Engineer: The target is a bacterial DUF2750 domain-containing protein: MRAPPKQMAAVLTLPGIKRFEHFVKVVADRQALWGLYRDGWALAAADDGATVFPLWPAEEYAEVCASNEWSGYEPRSITLSDFIEVLLPKLQQDGVLPGVFFTPASKGVTPSADELKSALEAELQKY

The starting binder is a nanobody, numbered sequentially along its chain: DVQLVESGGGLVQAGGSLRLSCAASGFNIDYYNMYWGRQAPGKGREWVSGIKWIGGSPAYASSVKGRFTISRDNAKNTLYLQMNNLKPEDTALYYCARDLSPSSDEPGYWGQGTQVTVSS

Modelled complex:
């Protein structure tokens, strides 16, 4: 079920740490997360030049970011199991940071792959 | 278990076209670099084309650039090689490959291949 427009607007204005907490809760609950895809997954650059893999907790949040440098990209889901077992190890090995919950106005939070995995696993213990 | 099964090869006259398919199972091709290679009789393996799991343009060996197009259909978990304007020197066993592991950038899993024979 997509977030109502009022809820979506409220979530988009949250500070990065609160969006990170929201991401972890929603992803653990739904067992899926989202990236942007067009003949390969979208990437971003951090201020220090690090490569970042942007992630969203739901399709509608990825959709609002599919503009500018990501024009023509479409949201694509990633199962939580694939994320933990395949994607996070590849990001860590390639020196790519997960970028959690970009908005049109704000960059995502960039934990290490291990930090993000730990946060997700801790949330999963509540189920 | 990882499995790659190529198909679509055959005998074709020079100037013709073929489309090769590589059906993947045991993994999701979205998360791996994927490749086409070929081996002519009595020669070593030659890299033909590759497509990265992260953004970027597909890459091609100079001998096939402009004639071959690599693509994938993620819904079918299948890699393709469209081969146009075929030449006798394109005659080879064509195979697809995946990186050995999530942490590797070199091919490690290979299909058995599909034969392409281009007659003059």

What is the site like?

Analyst: The target's helices supply hydrophobic V86, L87, P89 and L91 among polar D82, K90 and Q93. Its strands contribute Y37, F53 and R76, and its loops D39, G40, W41 and L43. Every structure and binding effect here, however plausible, is computed rather than measured.

Engineer: Is Y31D, in CDR1, good or bad for binding?

Analyst: Bad, by prediction, so the starting design remains the current lead. Neither version docks reliably, leaving no contacts to explain the result.

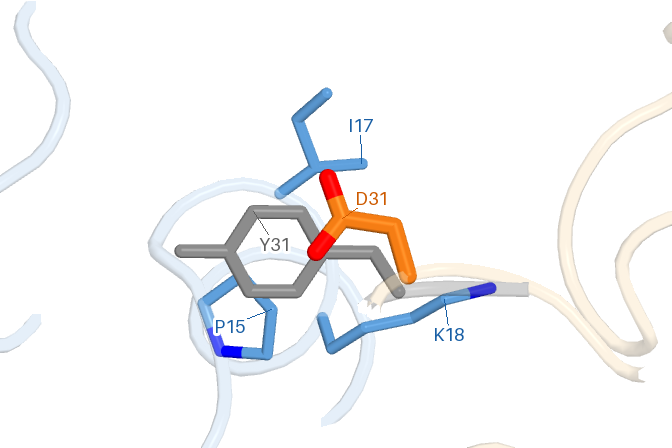
Y31D near target P15, I17 and K18, with the old binder overlaid on the new pose, the old side chain gray, the new orange and target residues blue. Dashes in these pictures mark polar contacts in a single prediction; the description keeps to bonds found in a majority of the models.

Engineer: With Y31I instead, how does the binder compare?

Analyst: It is predicted to bind better and becomes the current lead. A credible pose emerges, with the isoleucine against target D82 and V86. A compact hydrophobic side chain probably suits that valine, whereas aspartate would bring negative charge toward D82.

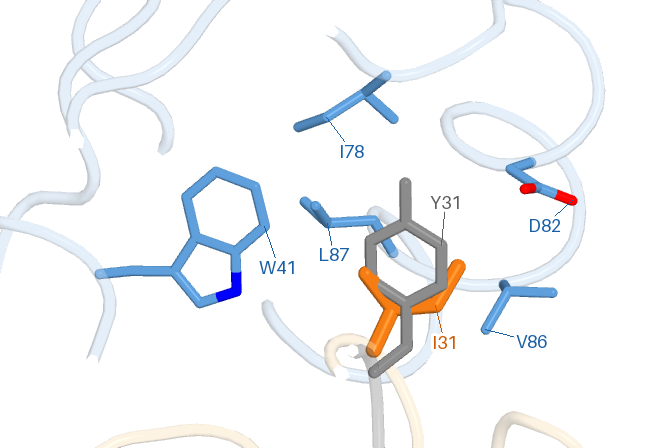
Y31I with target W41, I78, D82, V86 and L87.

Engineer: Where does the CDR3 variant S103T stand?

Analyst: Ahead in predicted binding, so it is kept. Threonine preserves the backbone hydrogen bond to target Q93 and gains contact with target P89, which binder P102 gives up. Its extra methyl group may fit the target's proline ring well.

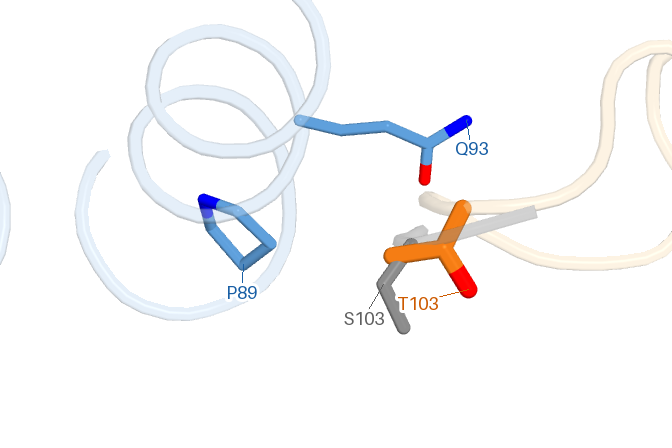
S103T with target P89 and Q93.

Engineer: Are G55D and P102A together good or bad?

Analyst: Good, as modelled, and both carry forward. In CDR2, glycine 55 only grazes target G40, while aspartate grazes D39 too. Alanine 102 retains proline's contact with target V86 and backbone hydrogen bond to K90, and adds P89. Binder R72 also gains a hydrogen bond to target Y37. Neither mutation can take the credit alone.

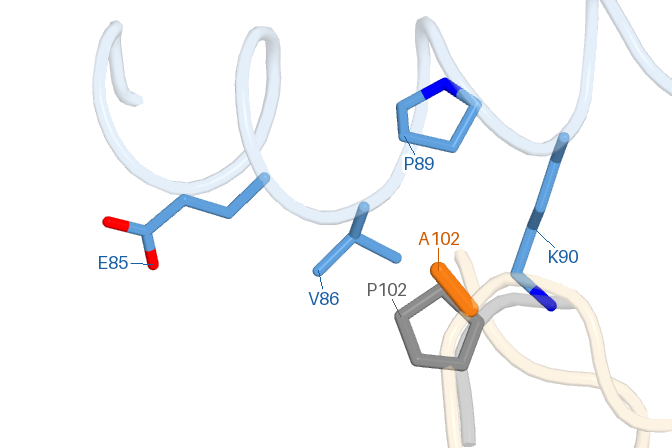
P102A with target E85, V86, P89 and K90.

Engineer: After N28S and W53D, how does binding compare?

Analyst: It is predicted to be far worse, and both are dropped. No reliable pose remains. In the current lead, N28 only brushes target D82, but binder W53 nestles among target W41, F53, L87, K90 and L91. Putting a charge into that largely hydrophobic pocket is the likelier cause, though it is not isolated.

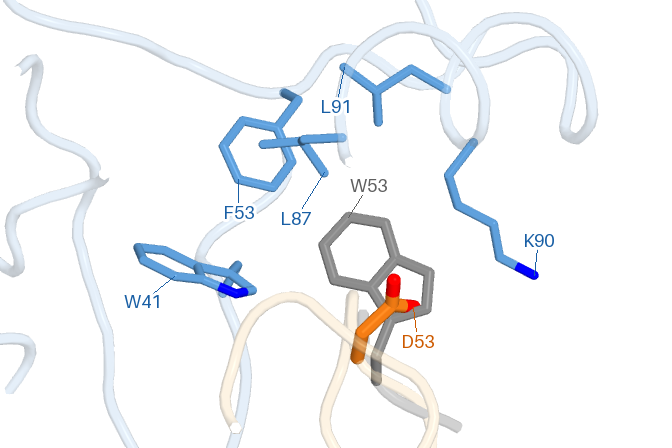
W53D with target W41, F53, L87, K90 and L91.

Engineer: Where does G56L stand against the current lead?

Analyst: About level in the predictions, so glycine stays. Leucine turns glancing contact with target D39 and G40 into closer packing, but a hydrophobic group may gain little beside an acidic loop.

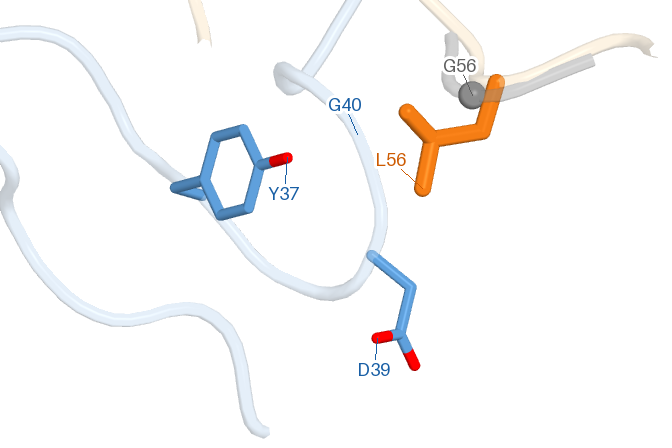
G56L with target Y37, D39 and G40.

Engineer: Good or bad for binding: I54F?

Analyst: Very bad, by prediction, so isoleucine stays. Binder I54 rests against target L43 and F53 while its backbone hydrogen-bonds to that of W41. With phenylalanine, the pose becomes uncertain. The ring may be too bulky to let the backbones meet.

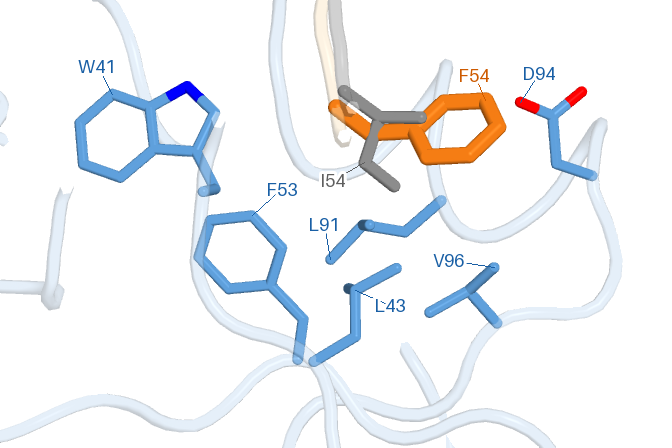
I54F with target W41, L43, F53 and L91.

Engineer: Following N28D and D30S, how does the binder compare?

Analyst: It is expected to bind better, and this variant becomes the current lead. The salt bridge to target R76 moves from binder position 30 to 28, which previously just skimmed target D82. Serine 30 hydrogen-bonds to R76, keeping the packing against target Y37, W41 and R76 and the backbone bond to W41. Together these apparently outweigh placing binder D28 near the like-charged D82.

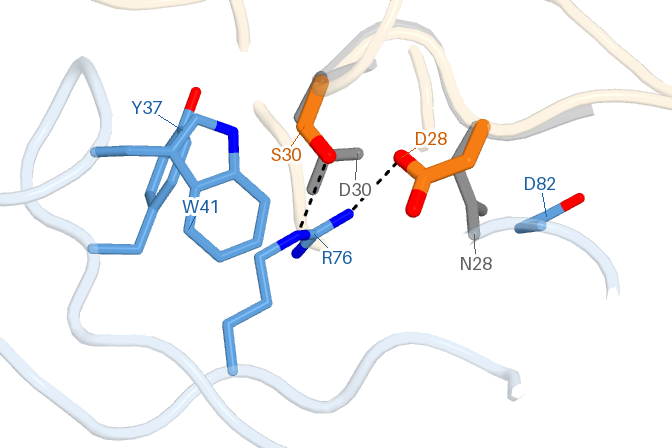
N28D and D30S with target Y37, W41, R76 and D82.

Engineer: Where does a variant with D28S and I54Y stand?

Analyst: Far behind in predicted binding, and neither is kept. It has no dependable pose to preserve position 28's salt bridge to target R76 or position 54's contacts with target W41, L43 and F53. Either mutation could contribute, but I54F suggests that an aromatic ring there is damaging enough.

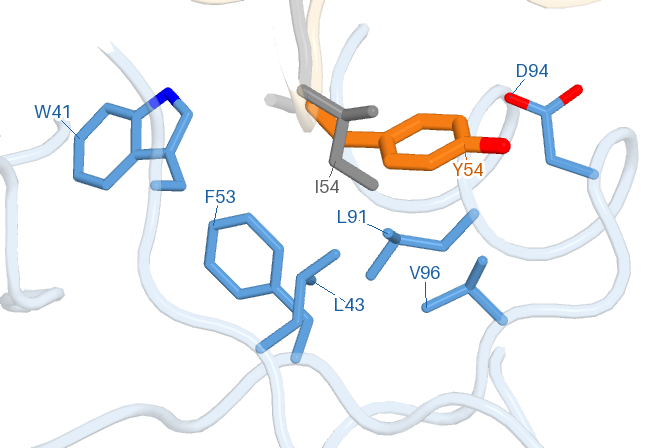
I54Y with target W41, L43, F53 and L91.

Engineer: Is the reversion A102P good or bad?

Analyst: Neither, as computed, so alanine stays. Proline makes no lasting contact here, giving up target V86 and the backbone bond to K90, so the contacts do not explain the tie. Alanine itself seems dispensable in this background.

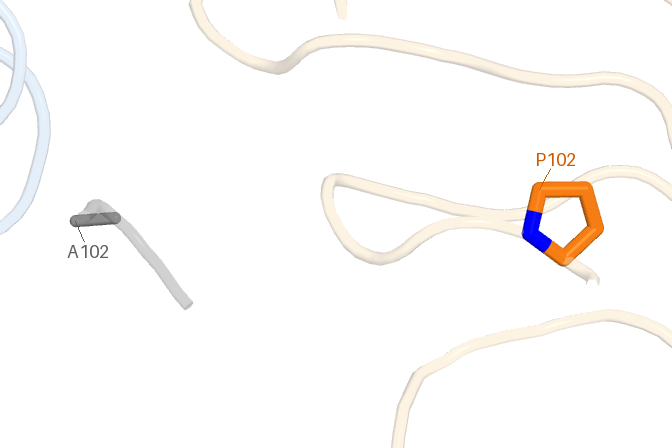
A102P, with the old binder overlaid on the new pose and no target residue near enough to draw.

Engineer: With D99Y, how does binding compare?

Analyst: It is predicted to be much worse, and aspartate is retained. Binder D99 forms a salt bridge with target K90, whereas neutral tyrosine finds no stable partner. That charge pair appears to be an important anchor.

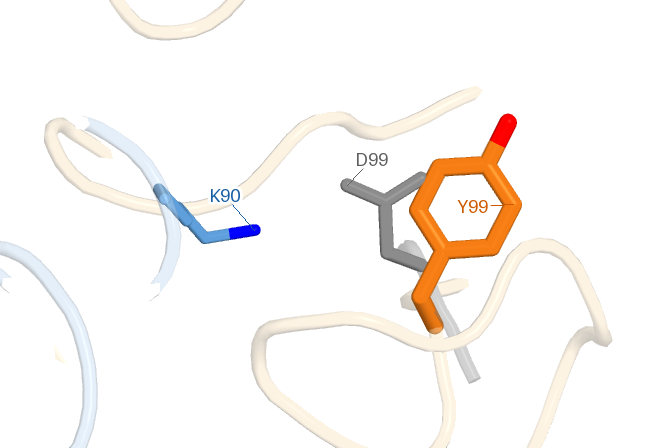
D99Y with target K90.

Engineer: Where does A102Y stand?

Analyst: Behind the current lead in modelled binding, so it is dropped. Tyrosine trades alanine's contacts with target V86 and K90 for a faint touch on Q93, and binder T103 loses its backbone bond to Q93. Since proline sheds alanine's contacts harmlessly, disturbing the neighbour may be the real cost.

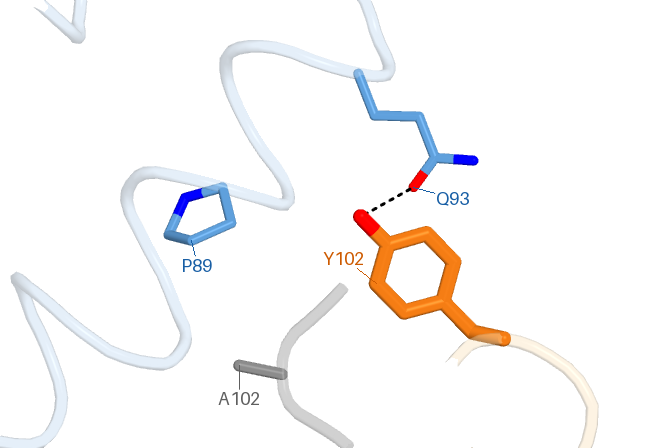
A102Y near target P89 and Q93, with the old binder overlaid on the new pose.

Engineer: Is Y32W, in CDR1, good or bad?

Analyst: Bad, the predictions say, so tyrosine stays. Both rings lie against target V86, but with tryptophan, binder D99 loses its salt bridge to target K90 and framework residue N74 leaves target R76. Binder D28 does escape the like charge of target D82. The larger ring may shift the whole interface.

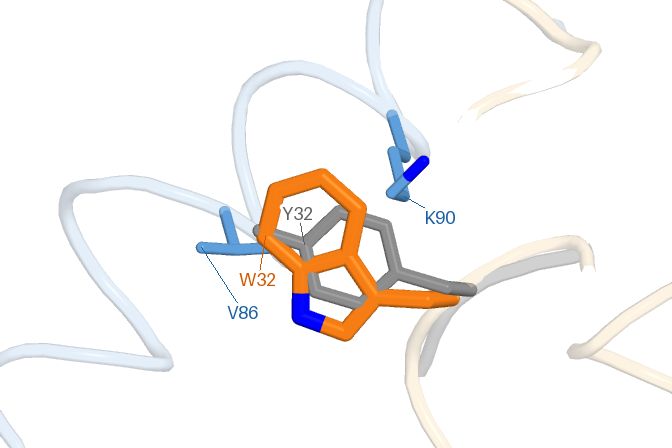
Y32W with target V86 and K90.

Engineer: Following G56N, how does the binder compare?

Analyst: It is predicted to bind better and becomes the current lead. Asparagine settles against target D39, where glycine only skims D39 and G40, although binder S30 and R72 lose their contacts with target Y37. Since leucine also packs here without benefit, polarity may be what helps.

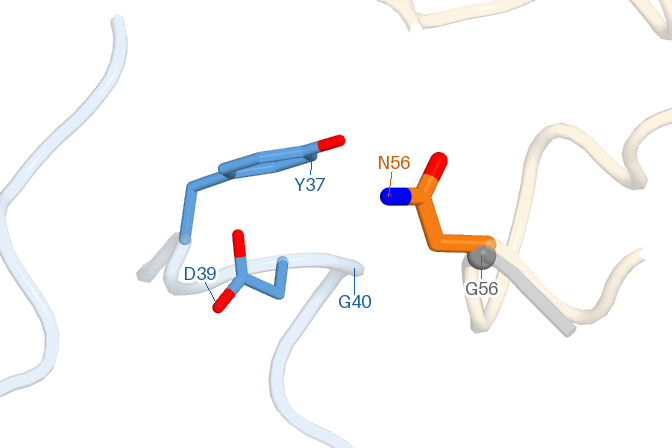
G56N with target Y37, D39 and G40.

Engineer: Where do S30G and A102G together stand?

Analyst: Far behind in predicted binding, so both are discarded. Glycine 30 keeps the backbone bond to target W41 but loses the hydrogen bond and packing with R76. Glycine 102 leaves target V86, and binder T103 loses its bond to target Q93. Lost contacts and looser loops could both matter, and the mutations' shares cannot be separated.

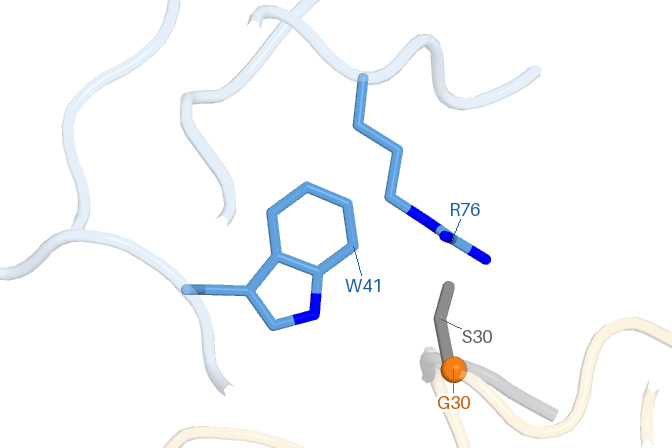
S30G with target W41 and R76.

Engineer: Which design is best overall?

Analyst: The one carrying N28D, D30S, Y31I, G55D, G56N, P102A and S103T, which has a confidently modelled interface and is predicted to bind far better than the start: DVQLVESGGGLVQAGGSLRLSCAASGFDISIYNMYWGRQAPGKGREWVSGIKWIDNSPAYASSVKGRFTISRDNAKNTLYLQMNNLKPEDTALYYCARDLSATSDEPGYWGQGTQVTVSS

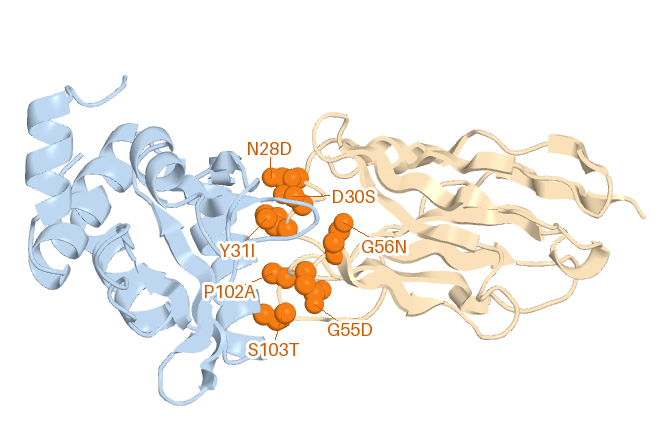
The final complex, with the target pale blue, the binder pale orange and side chains that differ from the start as orange spheres.

Engineer: What does this target want from a binder?

Analyst: The predictions favor a closely fitted hydrophobic centre: binder W53 in the pocket around target W41, F53 and L91, binder I54 against target L43 and F53, and binder I31 and Y32 on target V86.

Around it they favor polar partners: binder D99 for target K90, binder D28 and S30 for target R76, and binder N56 beside target D39. Binder T103 suits target P89 and Q93, and position 102 accepts alanine or proline.

They disfavor aromatics at binder positions 54, 99 and 102, tryptophan at 32 and aspartate at 31. Aspartate at 53 and glycines at 30 and 102 also look risky, though that evidence comes only from paired mutations.